# A nanobody against the ribonuclease P protein component

The target was the protein component of ribonuclease P from Planctomycetota: MTARMRFPKTRRLSGNKAFDAVFAAKRSASNRLLVVYALKNSLSYSRLGISVSRRIGSAVRRNRIKRLIREAFRLERDQLPAGYDFVCVARASEKPLLADYRKALVTVAARAIASKASPRREKNTPEG

The starting nanobody had this sequence: QVQLQESGGGLVQAGGSLTLSCAVSGLTFSDSIMGWFRQAPGKEREFVAAISRSGGSTYYTDSVKGRFTISRDNAKNTVFLQMNSLKPEDTAVYYCAAVNLDLLDLWYEKRLYHYWGQGTQVTVSS

Predicted starting complex, target first:
Amino acid sequence: MTARMRFPKTRRLSGNKAFDAVFAAKRSASNRLLVVYALKNSLSYSRLGISVSRRIGSAVRRNRIKRLIREAFRLERDQLPAGYDFVCVARASEKPLLADYRKALVTVAARAIASKASPRREKNTPEG
Amino acid sequence: QVQLQESGGGLVQAGGSLTLSCAVSGLTFSDSIMGWFRQAPGKEREFVAAISRSGGSTYYTDSVKGRFTISRDNAKNTVFLQMNSLKPEDTAVYYCAAVNLDLLDLWYEKRLYHYWGQGTQVTVSS
């Protein structure tokens, strides 16, 4: 099967609402390359959203980082848990390779899922 | 269980100074990254300052560099924001925020902070 054809737009998480929902679950972990947030979804597959700050560099550099993370997600699909919406926030790093992102994504996503979630209501509503 | 409580806000003349405090309970304070954010009427909450777990690294938004100083006292579970040379555009509700993730270069990103206080009003009159 052609993996490029099997990574459709439905596997991409997009829109502020979807990103906000994943962040609000507060199920997260990080290493030197990525901060990853996870939210259980109702699908048989996982989706990926990517955030790369303008502070990291030029549009060309940011787009390269996004492409590497998407490719890492595609290549590690079978190692990653199904049924989660993931948001990856890229960190500044010197010349990261695809292999670095592949290892980081699998490791950090697993830790994010294992972390204890904190409901947004408890954090942002001090009255109750 | 985690509580962040800001204090020290108020009304001050332009050019004046205020010190904000944020007392933290229900988490291991020495393991947390602390930040200050602010929200002016009709605007989104924006990053002001952040401080590493040890206090060894600090970050500031450009509009407050040289005027504001973030600090922390891990023995008292408190983070501070010293605000000098205040301007009317500093008028906002100021929020304390915390997270026990290693943020490195992402200290400005409000979505990564898990715990928030209720805020304290700072009003700078001209």

The site centred on target strand residues S28, S30, V35, Y37, S51, V89 and A90. Around them lay helix residues F19, F23 and R55 and loop residues K26, S53, R91, A92 and S118 to R120. The starting nanobody, which served as the first working design, engaged this surface through its CDR3 loop. Each chain is numbered sequentially, without an antibody numbering scheme, and all mutations are in the nanobody. Every structure and outcome described here was computed, not measured.

## 1. A98Y + L104R + H114Q + Y115S

This combination was predicted to be strongly deleterious, and no reliable pose emerged. H114 had rested on target K26 and hydrogen-bonded to Y37, while L104 had lain against target R91. A98 and Y115 had made little or no contact. Removing the histidine ring or placing arginine beside arginine could each have been costly.

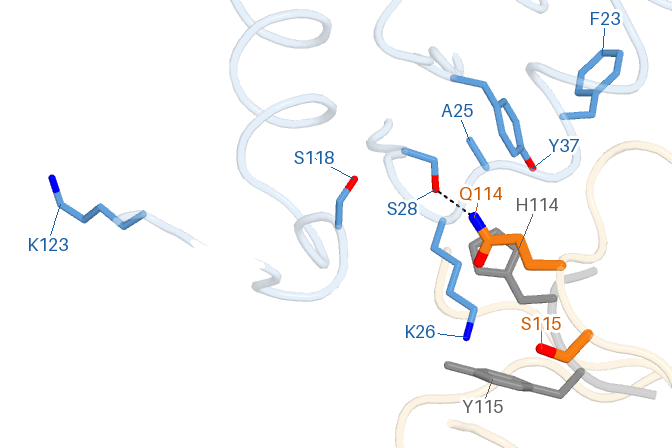
H114Q and Y115S near target K26, Y37 and S118, with old side chains gray, new ones orange and target residues blue. Only one of the repeated predictions is pictured each time, with dashes for its possible hydrogen bonds; only those that persist from model to model count as bonds in the text.

## 2. S54D + L104E + W107A + Y108H

The modelled interaction got stronger, and this became the working design. Y108 had hydrogen-bonded to target S53 and leaned on S53 and R55; the smaller histidine hydrogen-bonded to both. E104 only grazed target R91, and positions 54 and 107 had no steady contact before or after. The gain came despite lost backbone hydrogen bonds from D102 to target S30 and from L103 to R91. Added negative charge may have suited this basic target, but no mutation was tested alone.

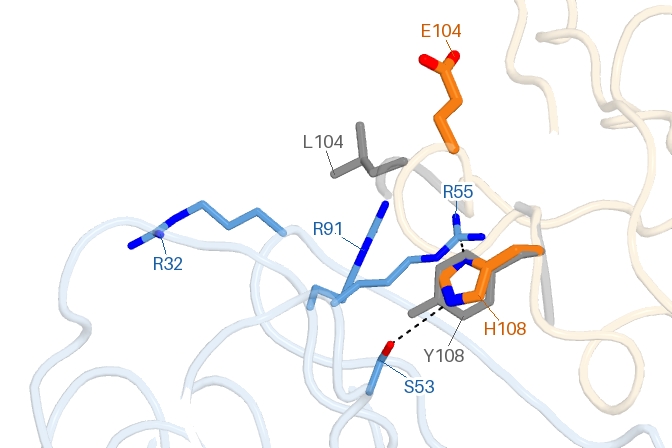
Y108H and L104E with target S53, R55 and R91.

## 3. L101H + L103Y + E109S + R111K

The design ranked far lower and could not be placed with confidence. L101 had contacted target S28 and A29, L103 had covered V35, and R111 had lain against F23; E109 had merely brushed S53. Lysine keeps arginine's charge but lacks the flat guanidinium group that suits an aromatic neighbour, one possible cause among several.

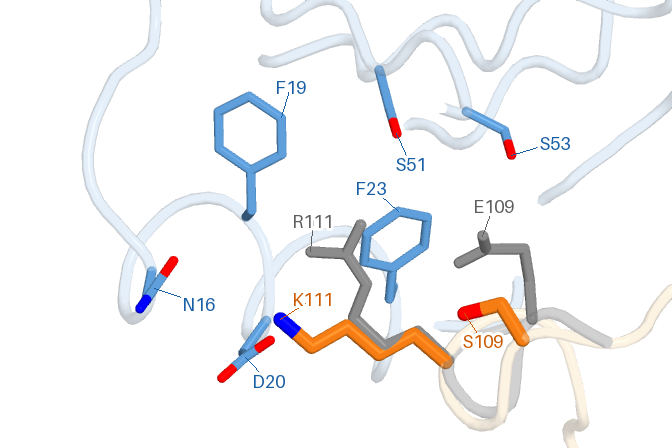
R111K and E109S laid onto the earlier pose, near target F23, S51 and S53.

## 4. D105N + L106F + L112V

Predicted binding was sharply reduced, leaving the pose uncertain. D105 had formed a salt bridge with target R91 and a hydrogen bond to the A92 backbone. Both leucines had touched target V89, and L112 had also reached F23 and Y37. Asparagine removed the charge needed for the salt bridge, while the other mutations reshaped the hydrophobic contact.

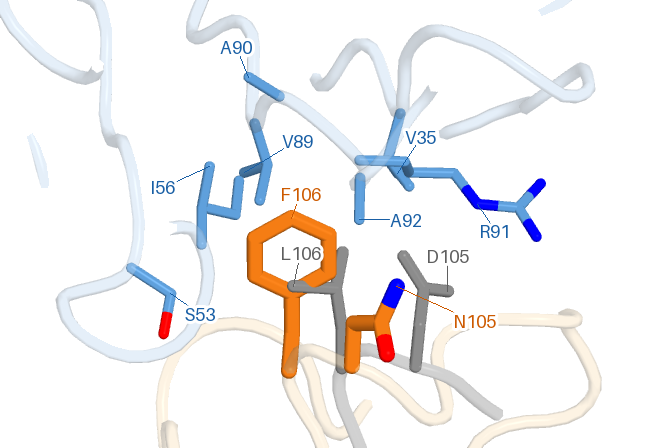
L106F and D105N with target V89, R91 and A92.

## 5. S30D + L101F + E109D

These mutations were predicted to be beneficial and were carried forward. The pose shifted, and position 101 traded target S28 and A29 for V35, a more natural partner for a nonpolar ring. Position 109 moved its faint contact from target S53 to V89, and nanobody position 30 still made no steady contact. L103 regained its backbone hydrogen bond to target R91, although D102 lost its salt bridge there. The phenylalanine was a plausible contributor, but its effect was not isolated.

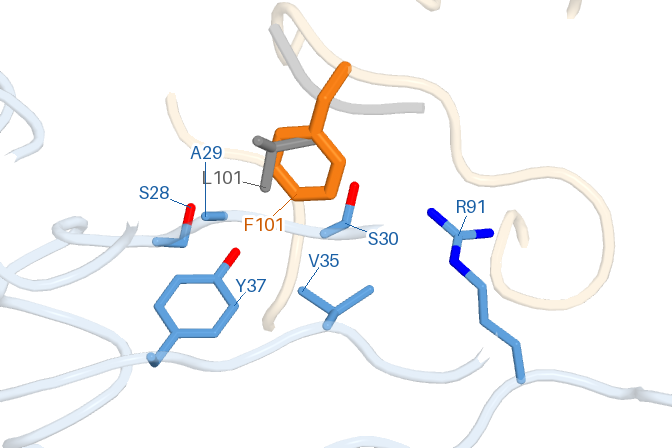
L101F among target S28, A29, S30 and V35.

## 6. F101Y

The design ranked far below the working design. Tyrosine kept the contact with target V35, added contacts with S28 and S30, and hydrogen-bonded to S28, as did nanobody H114. However, D105 lost its salt bridge to target R91. Accommodating the hydroxyl may have disturbed the loop at a cost that the new hydrogen bonds did not repay.

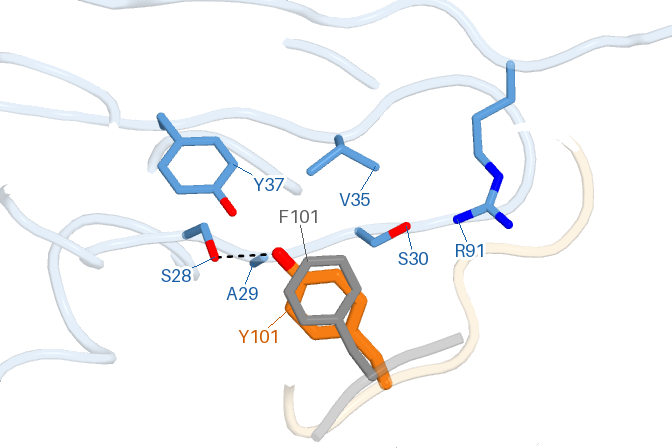
F101Y beside target S28, S30 and V35.

## 7. L112I

This single mutation was predicted to be very harmful, and the model found no dependable arrangement. L112 had nestled against target F23, Y37 and V89, with its backbone hydrogen-bonded to Y37. Isoleucine has the same volume but branches nearer the backbone, suggesting that shape mattered as well as hydrophobicity.

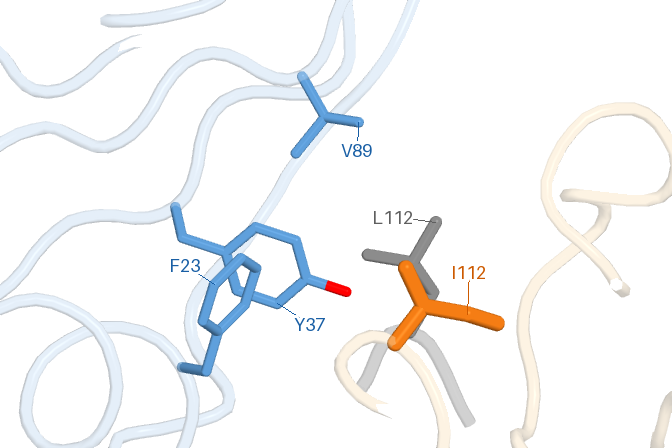
L112I facing target F23, Y37 and V89.

## 8. L103P + L106V + L112G

The modelled interaction became much weaker, with no trustworthy pose. Glycine removed the side chain that had met target F23, Y37 and V89, and valine shortened the other leucine on V89. L103 had made a backbone hydrogen bond to target R91, which proline, being rigid and lacking an amide hydrogen, might have disrupted.

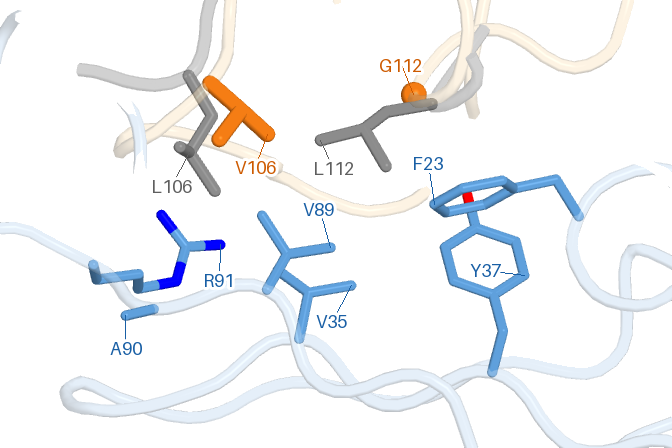
L106V and L112G laid onto the earlier pose, near target F23, Y37 and V89.

## 9. F101Y + D105E + L106I + Y115F

Together these were predicted to be highly deleterious, and the placement was unresolved. F101Y had already fared badly alone. Glutamate lengthened the acid that had bridged target R91 and A92, isoleucine altered the branching against V89, and phenylalanine lacked the hydroxyl available for Y115's hydrogen bond to target S118. Their separate costs could not be assigned.

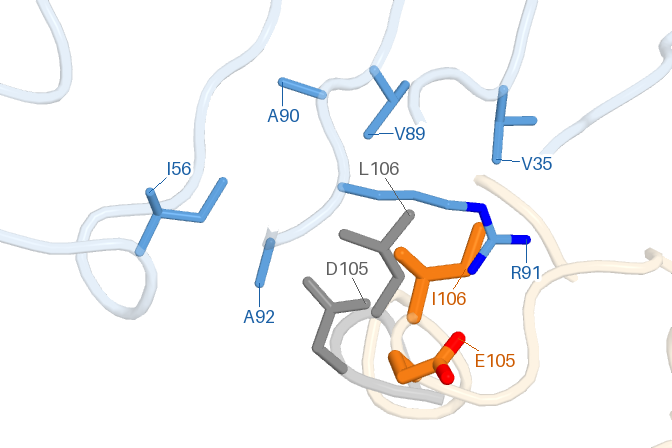
D105E and L106I laid onto the earlier pose, near target V89, R91 and A92.

## 10. L112F

Predicted binding was greatly reduced, and no convincing complex formed in the model. An aromatic ring might seem a good partner for target F23 and Y37, but it is larger and stiffer than leucine and may have fitted poorly between them and V89.

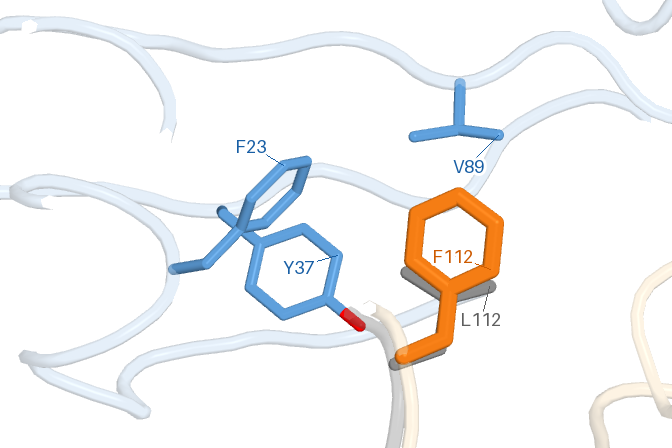
L112F with target F23, Y37 and V89.

## 11. F101G + L103R + L112I

This design ranked much lower and had no well-defined pose. Glycine removed the ring from target V35, and arginine put a positive charge where L103 had hydrogen-bonded to target R91 through the backbone. L112I had been enough by itself to cause a large drop, so little could be inferred about the other two.

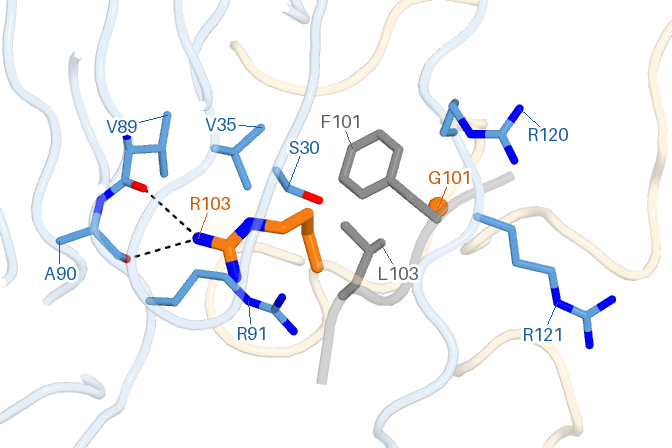
L103R and F101G near target S30, V35 and R91.

## 12. D105V

The mutation was predicted to be severely harmful, leaving the nanobody without a credible position. Valine could reproduce neither the salt bridge to target R91 nor the side-chain hydrogen bond to the A92 backbone. This single change supported a role for the carboxylate.

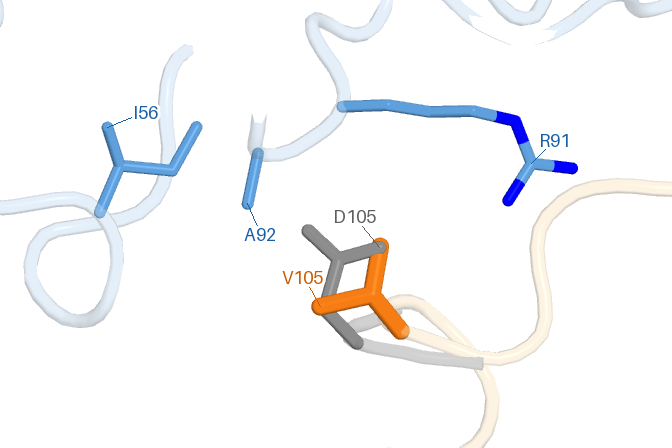
D105V laid onto the earlier pose, beside target R91 and A92.

## 13. I33S

Predicted binding was improved, and the mutation joined the working design. Neither isoleucine nor serine at this CDR1 position steadily touched the target. The pose shifted, and F101 gained a contact with target S30. The smaller residue may have let CDR3 settle differently, but the contacts did not establish a cause.

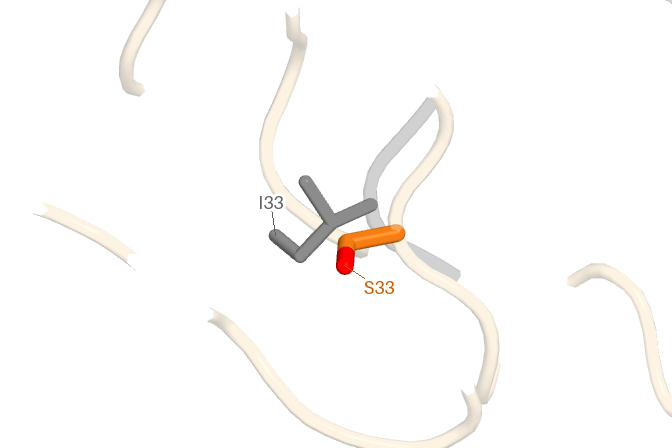
I33S, with no target residue close enough to be drawn.

## 14. L112F

In the new background, this mutation again ranked far lower. This time a pose was obtained, and phenylalanine kept leucine's contacts with target F23, Y37 and V89, including the backbone hydrogen bond. The pose shifted, however: R111 lost a hydrogen bond to target S51, while H108 gained one to R55. The extra bulk may have displaced the neighbouring part of the loop.

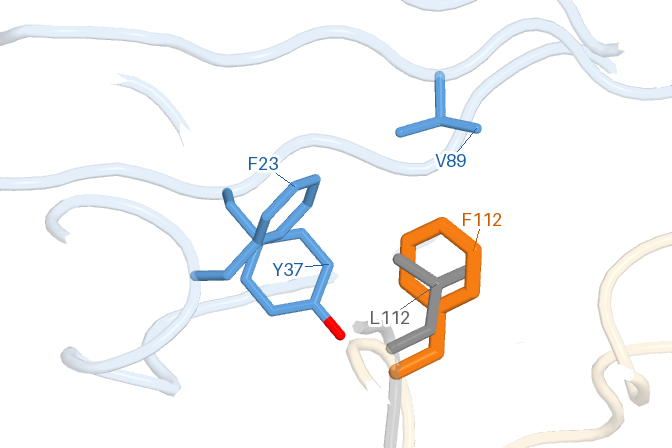
L112F against target F23, Y37 and V89.

## 15. D109S + R111K + L112F + Y115F

The modelled interaction got far weaker and the pose became unreliable. R111 had both touched target F23 and hydrogen-bonded to S51, a double role that lysine might not fill. Y115 had rested on target P119, and D109 had skimmed V89. L112F alone could have accounted for the decline.

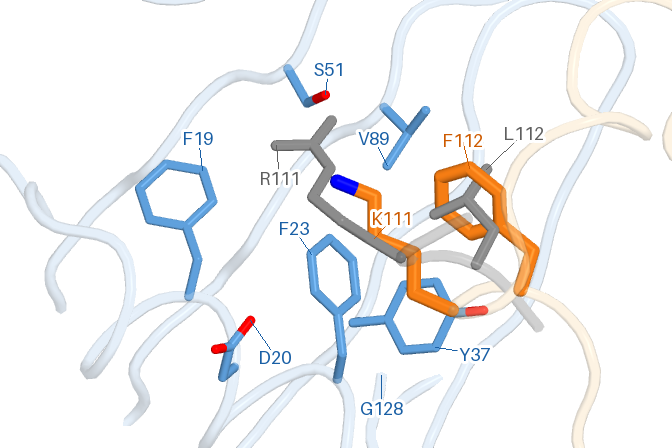
L112F and R111K near target F23, Y37, S51 and V89.

## 16. F101S + E104L + R111L

These changes were predicted to be markedly deleterious, with no secure placement. Serine gave up the ring that had covered target S30 and V35, and leucine at 111 had no side-chain donor for target S51. Restoring L104 also removed a negative charge near target R91, although that contact had been marginal.

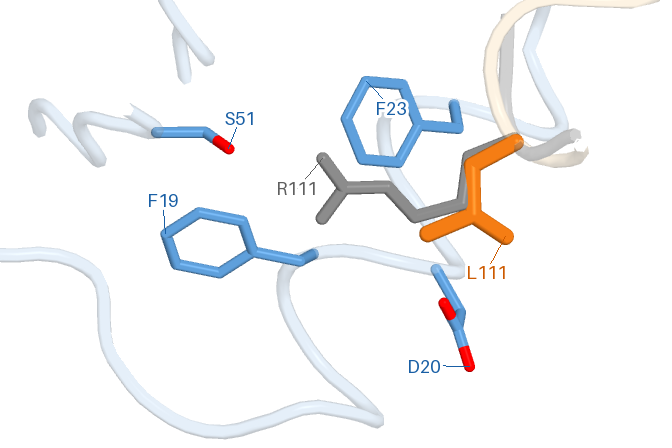
R111L laid onto the earlier pose, near target F19, F23 and S51.

## 17. F101R + D105V + H108Y

Predicted binding fell steeply, and the binding mode was indeterminate. Arginine introduced a charge where F101 had met target V35, and tyrosine replaced the histidine that had engaged target S53 and R55. D105V, already damaging alone, again removed the acidic partner of target R91.

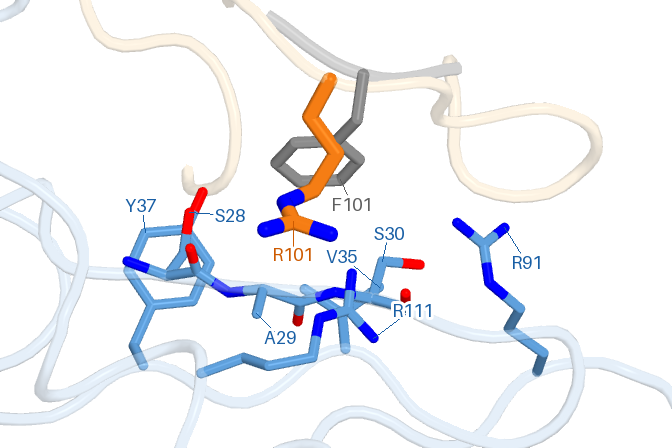
F101R laid onto the earlier pose, near target S30, V35 and R91.

## 18. G26H + L112V + Y115W

The design ranked far lower. V112 kept its contact and backbone hydrogen bond with target Y37 but no longer reached F23 or V89, and H114 lost its hold on Y37. W115 touched target P119 as tyrosine had, while position 26 exchanged a glancing contact with R120 for one with P119. Valine was probably too short, although the three effects were not separated.

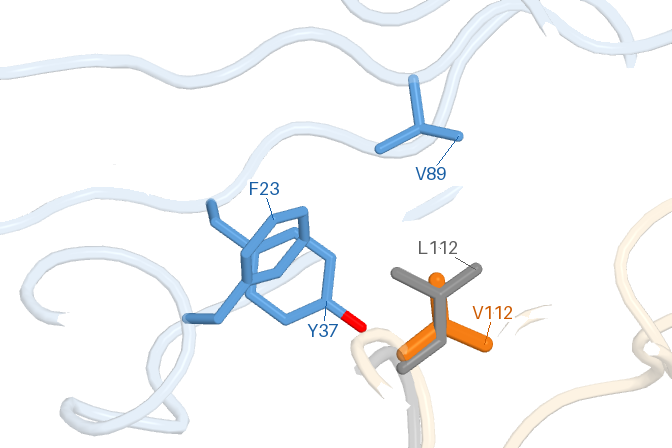
L112V with target F23, Y37 and V89.

## The final design

Design 13 was the best overall, ranking far above the starting nanobody with a confidently predicted interface. It carried S30D + I33S + S54D + L101F + L104E + W107A + Y108H + E109D.

Its sequence was: QVQLQESGGGLVQAGGSLTLSCAVSGLTFDDSSMGWFRQAPGKEREFVAAISRDGGSTYYTDSVKGRFTISRDNAKNTVFLQMNSLKPEDTAVYYCAAVNFDLEDLAHDKRLYHYWGQGTQVTVSS

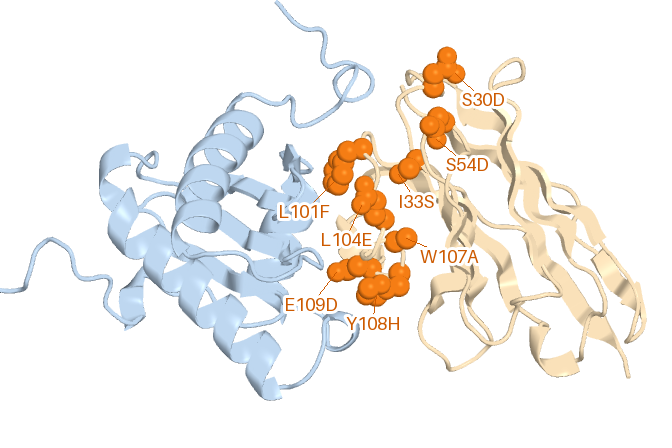
The final complex, with the target pale blue, the nanobody pale orange and side chains that differ from the start shown as orange spheres.

## What the target wants from a binder

The predictions favored a CDR3 that combined closely fitted hydrophobic residues with well-placed polar groups. Single mutations gave the clearest evidence: leucine at 112 against target F23, Y37 and V89, aspartate at 105 for target R91 and the A92 backbone, and phenylalanine rather than tyrosine at 101 over target S30 and V35. Away from the interface, serine was preferred to isoleucine at 33.

Other positions were changed only in combination, so their requirements were less certain. The best model placed L106 on target V35 and V89, H108 at S53 and R55, R111 at F23 and S51, H114 at K26 and Y37, and Y115 on P119. Nanobody D102 and L103 held target R91 through backbone hydrogen bonds.

The predictions argued against changing the size or branching of L112, removing the acid at 105, or adding a hydroxyl at 101. Every design that introduced arginine also ranked far lower, though always alongside other mutations. At this site, a chemically conservative mutation or an extra hydrogen bond was no assurance of better predicted binding.